Student: The target is aspartate 1-decarboxylase from Planctomycetota, with this sequence: MVSEDLPTLYPMLREVLHSKIHRATVTAALPEYVGSITIDEDWLRMVGMRVSDKVAVANCRNGARFETYVFRGEPGSKKIEVNGAAAHLVEPGDKVIIMHYALMSDDEYAGHEPKVLVMSEKGGVKETLSYKPGPAPMKTAAKKSGGKRAAATTPKKKAK

The starting minibinder is: GYSPAELKALDEAAKKEHKRVLAIAVKNKKDPKLRKKYVKQLQEIIEKAMENGSPDLASDLFEIMKKAMQ

Tutor: All structures and outcomes here are computed predictions, with no experimental check.

Student: True or false: the binder's R35I variant would outperform the starting design in binding the target.

Tutor: False, it is predicted to underperform badly. R35, on the binder's second helix, forms a salt bridge with target E32. Isoleucine has no charge to offer and finds no lasting partner, which probably explains the loss.

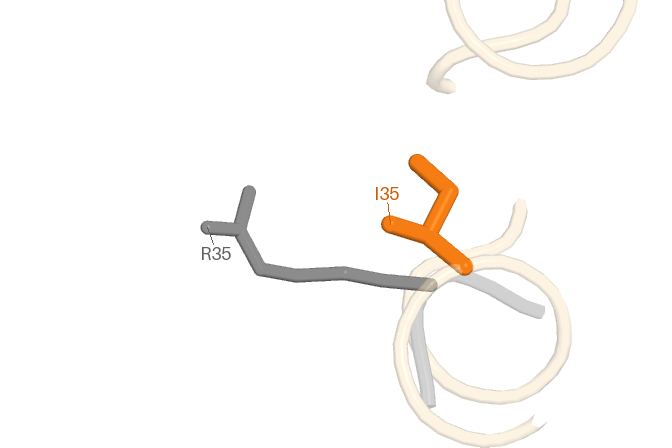
R35I, with the old binder overlaid on the new pose, the old side chain gray and the new orange; target residues, otherwise blue, are too distant to draw. Throughout, dashed lines are the polar contacts of just the one model drawn; only those that persist from model to model count as bonds in the text.

Student: Is S59A harmful or helpful to the complex?

Tutor: Very harmful, in the prediction. S59, on the binder's third helix, rests against target V51 and F71 and hydrogen bonds to the backbone of target R72. Alanine touches all three but lacks the hydroxyl, so the missing bond is the likely cause.

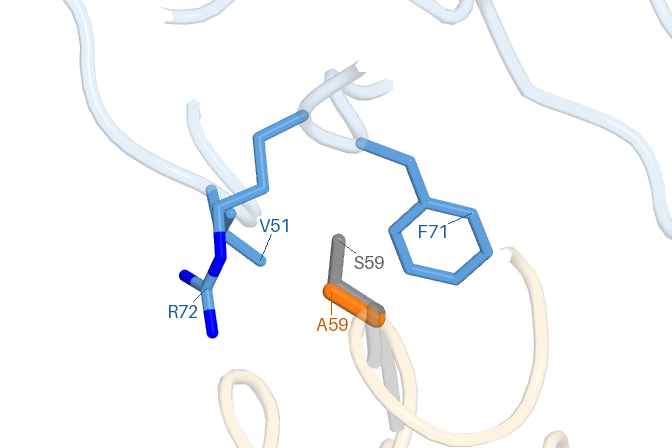
S59A beside target V51, F71 and R72.

Student: Say whether F62Q raises binding.

Tutor: It doesn't; it sharply lowers predicted binding. The F62 ring, on the third helix, lies against target Y33, V34, F71 and N83. With glutamine, this binder cannot be placed reliably, so there are no new contacts to interpret.

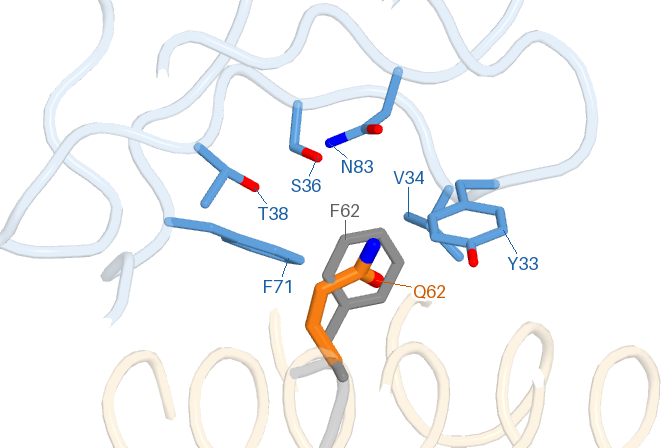
F62Q with target Y33, V34, S36, T38, F71 and N83.

Student: If you tried D60E, what outcome would you anticipate?

Tutor: Essentially no change in predicted binding. D60, on the third helix, pairs with the positive charge of target R72, whereas the longer glutamate holds no stable contact. That bridge may be dispensable, or a new hydrogen bond from binder R35 to target Y33 may compensate.

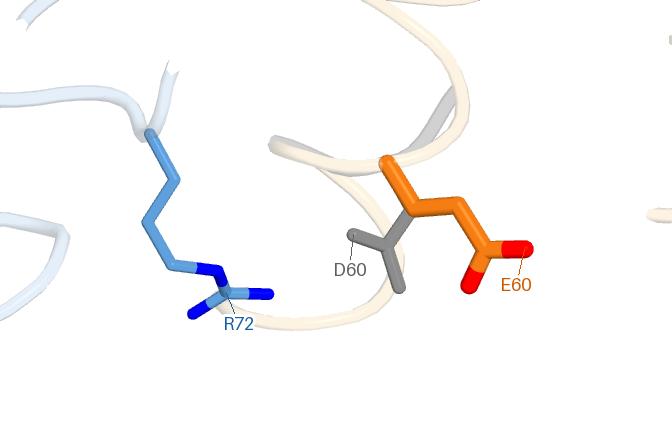
D60E beside target R72.

Student: What's the likely effect of S59P?

Tutor: Likely a large loss in binding, and the modelled placement becomes uncertain. Proline cannot make serine's hydrogen bond to the target R72 backbone, and it may also distort the helix.

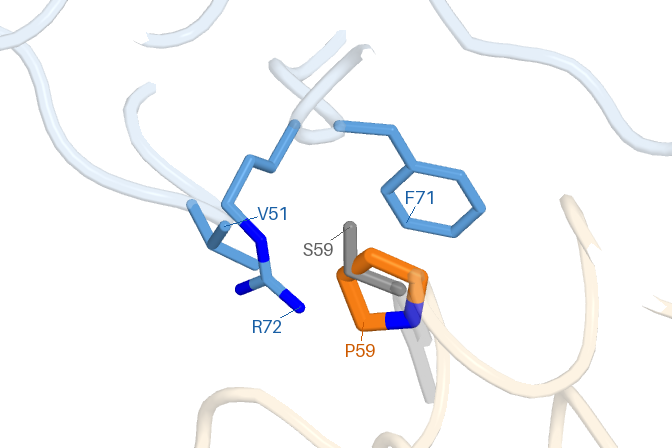
S59P with target V51, F71 and R72.

Student: True or false: K66L would outperform the running best.

Tutor: False, it is expected to underperform. K66, on the third helix, leans on target Y33 while its amino group bonds to target T38 and N83 and pairs with E81. Leucine keeps only the Y33 contact, suggesting that the charged tip matters. The bridge from binder R35 to target E32 also disappears.

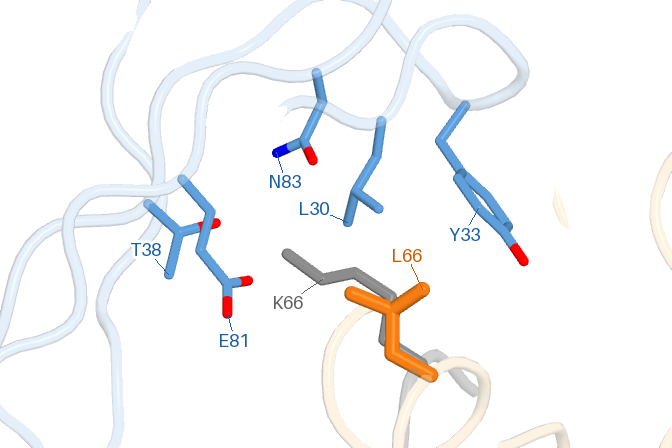
K66L among target L30, Y33, T38, E81 and N83.

Student: Is R35Y harmful or helpful?

Tutor: Harmful, as modelled. Tyrosine only grazes target Y33 and gives up the salt bridge to target E32. As with isoleucine, losing the positive charge seems costly.

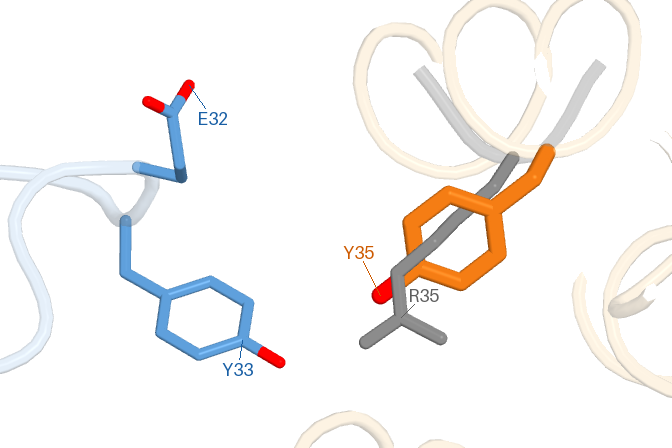
R35Y beside target E32 and Y33.

Student: Say whether Q43V raises binding.

Tutor: It doesn't; computed binding falls steeply. Q43, on the second helix, touches target Y33 and V34 and hydrogen bonds to that loop's backbone at E32 and V34. Valine preserves the packing but cannot make those bonds, which points to a need for a polar group. Binder K66 also loses its bond to target N83.

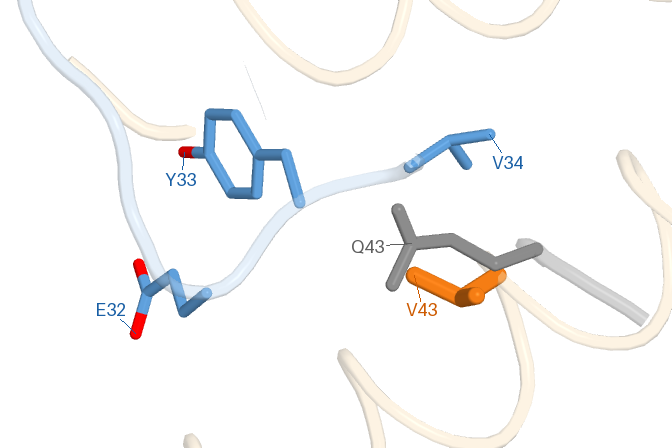
Q43V with target E32, Y33 and V34.

Student: What would you anticipate from Q43L?

Tutor: A severe predicted decline, with no trustworthy placement on the target. Leucine is nearer glutamine's size but, like valine, has no amide, plausibly the same problem. The starting design is still the running best.

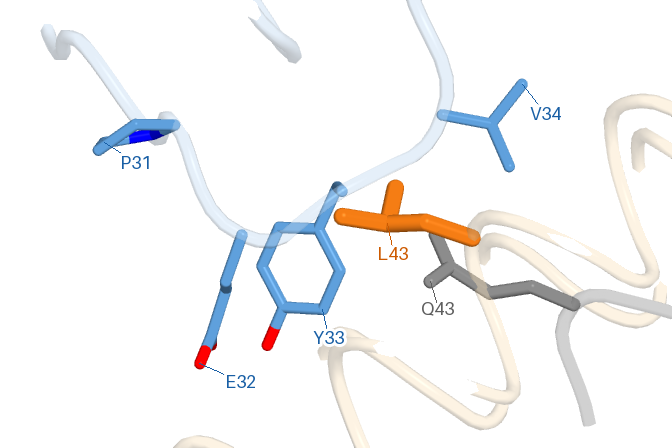
Q43L overlaid on the earlier design's pose, with target P31, E32, Y33 and V34.

Student: What's the likely effect of Q43N?

Tutor: A gain in predicted binding, and this variant becomes the running best. Asparagine keeps both backbone bonds and the contacts with target Y33 and V34. Binder R35 gains a hydrogen bond to target Y33, while binder V39 and I46 now touch target E32 and V34, respectively. The shorter amide may let the helix settle closer to the loop.

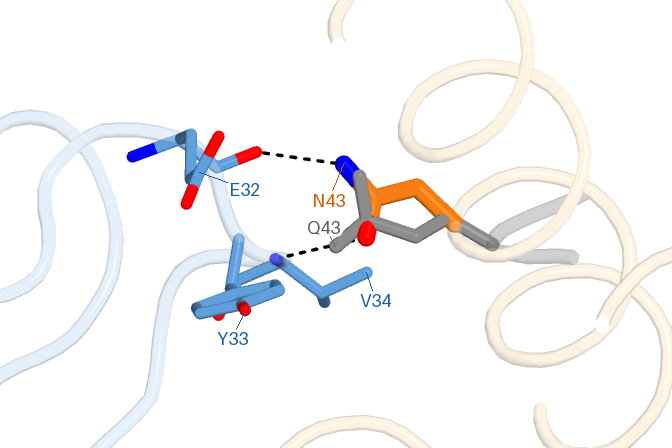
Q43N with target E32, Y33 and V34.

Student: True or false: F62Q, added to Q43N, would outperform the running best.

Tutor: True, it is predicted to, and Q43N/F62Q is carried forward. Glutamine retains the ring's contacts with target Y33, V34 and F71, though not N83, and adds hydrogen bonds to target S36 and the V34 backbone. Binder N43 gives up its own bond to that V34 backbone.

The same change is very damaging alongside Q43, so its value depends on binder position 43. Perhaps the shorter asparagine leaves room for a second amide at the loop.

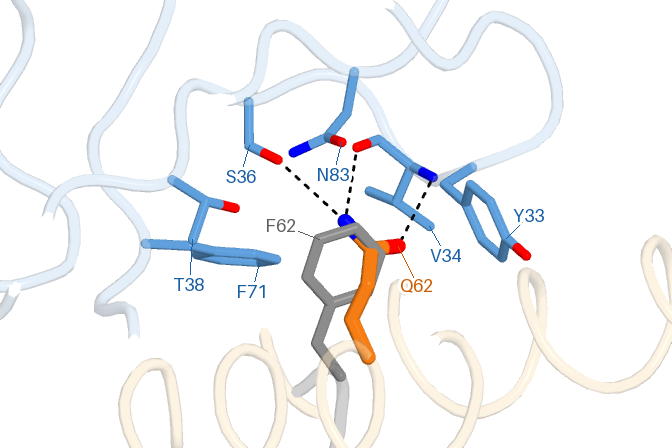
F62Q in the Q43N binder, with target Y33, V34, S36, T38, F71 and N83.

Student: Is M65W harmful or helpful?

Tutor: Harmful, according to the prediction. M65, on the third helix, touches target Y33, and tryptophan reaches target E32 as well. However, binder V39 loses its contact with target E32, and binder N43 its contact with Y33. The bulky ring may displace useful neighbors.

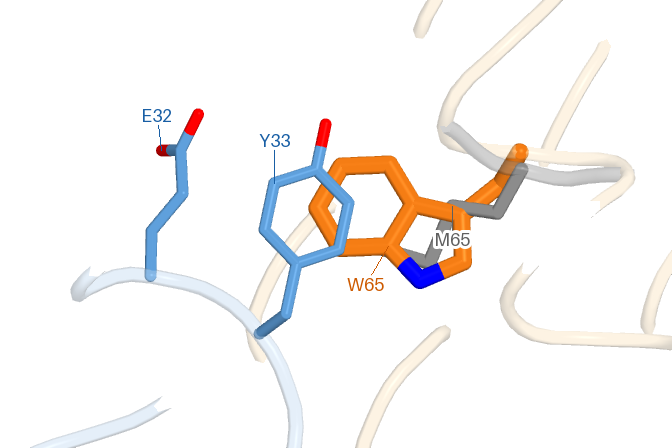
M65W beside target E32 and Y33.

Student: Say whether K67M raises binding.

Tutor: It doesn't; predicted binding is flat. K67, near the end of the third helix, forms a salt bridge with target E74, while methionine makes no persistent contact. That pairing seems to contribute little. Without a gain, K67 stays.

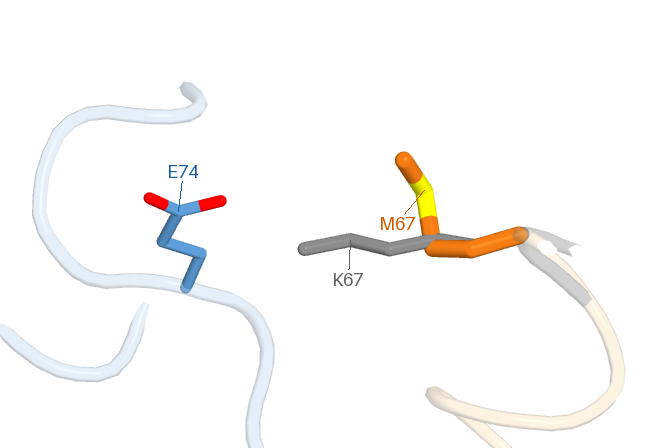
K67M beside target E74.

Student: If you tried E47A, what would you anticipate?

Tutor: Essentially no change in computed binding. E47, on the second helix, brushes target V34, and alanine loses that contact at no apparent cost. The running best is unchanged.

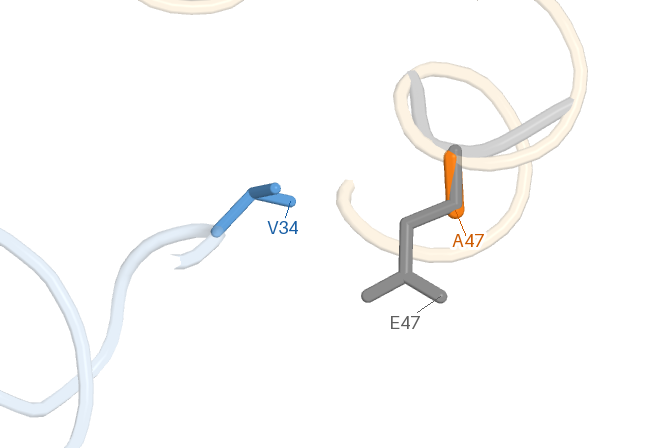
E47A beside target V34.

Student: What's the likely effect of Q62N?

Tutor: A loss in binding is expected. Asparagine keeps only the contact with target F71, losing the packing against Y33 and V34 and the hydrogen bonds to V34 and S36. It is probably too short to reach, so the shortening that helps at binder position 43 hurts here.

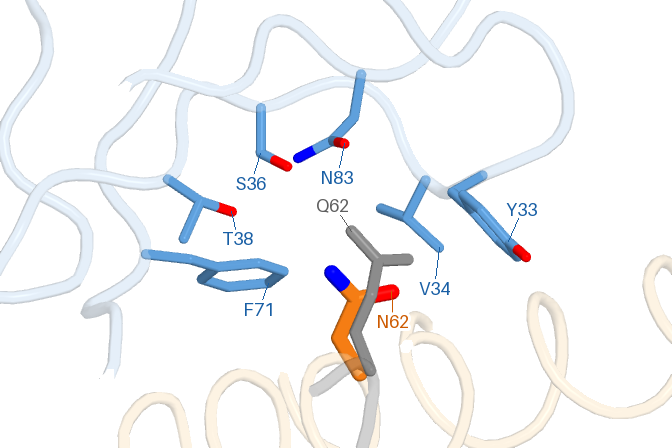
Q62N with target Y33, V34, S36, T38, F71 and N83.

Student: True or false: D56W would outperform the running best.

Tutor: False, the two are predicted to tie. D56, early in the third helix, lies against target R72 and pairs with its charge. Tryptophan loses the bridge but spreads across target R50, V51 and R72, possibly an even trade. D56 stays.

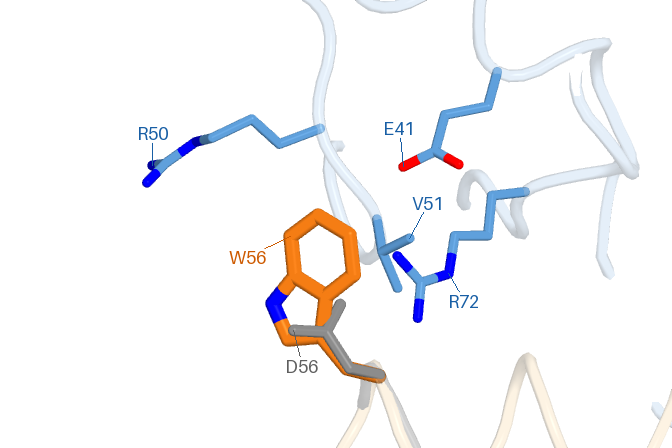
D56W with target E41, R50, V51 and R72.

Student: Is S59Q harmful or helpful?

Tutor: Strongly harmful, as modelled. Glutamine touches target V51, F71 and R72 but misses serine's backbone bond, and binder A58 loses contact with target F71. Polarity alone seems insufficient, and the site appears to need a small hydrogen bonding side chain.

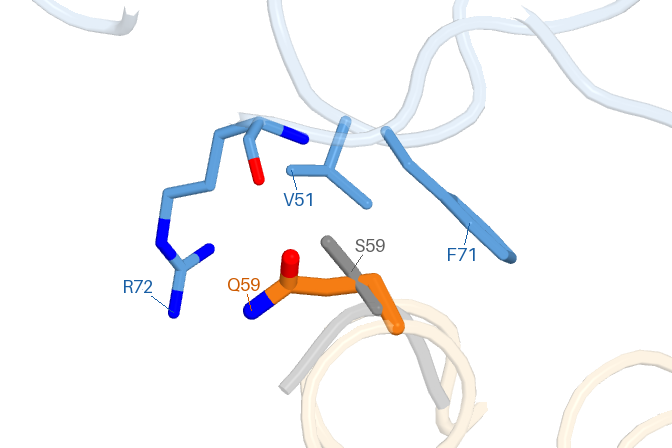
S59Q with target V51, F71 and R72.

Student: Say whether D56E raises binding.

Tutor: It doesn't; modelled binding is about level, and the change is not kept. Glutamate preserves the contact and salt bridge with target R72 and also reaches target V51. Together with the tryptophan variant, this suggests a tolerant position.

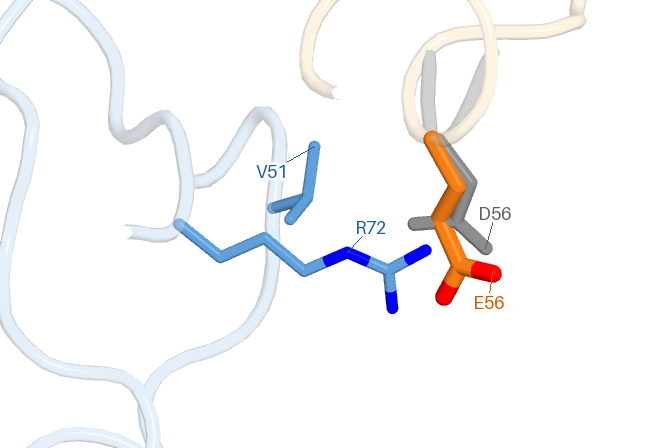
D56E beside target V51 and R72.

Student: Which design is best overall?

Tutor: The Q43N/F62Q variant, which has a confidently modelled interface and far better predicted binding than the start: GYSPAELKALDEAAKKEHKRVLAIAVKNKKDPKLRKKYVKQLNEIIEKAMENGSPDLASDLQEIMKKAMQ

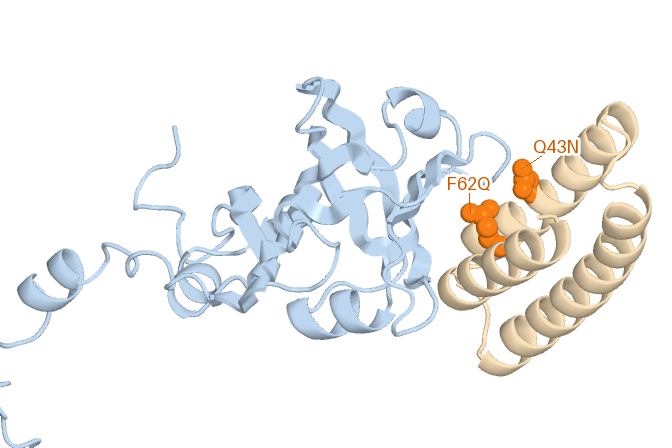
The final complex, with the target pale blue, the binder pale orange and the changed side chains, N43 and Q62, as orange spheres.

Student: What does this target want from a binder?

Tutor: The predictions favor polar side chains of just the right length, set amid packing against target Y33, V34 and F71. On the binder, that means serine at 59 to bond to the target R72 backbone, asparagine at 43 for the target E32 backbone, and glutamine at 62 for target V34 and S36. That glutamine is favored with N43 in place, but not with Q43. The predictions also favor arginine at 35 and lysine at 66, facing target E32 and E81.

Binder positions 47, 56, 60 and 67 tolerate the changes tried, even when a salt bridge is lost. The predictions argue against uncharged replacements at 35 or 66, hydrophobic side chains at 43, a shorter amide at 62, a bulky ring at 65, and giving up the small hydroxyl side chain at 59.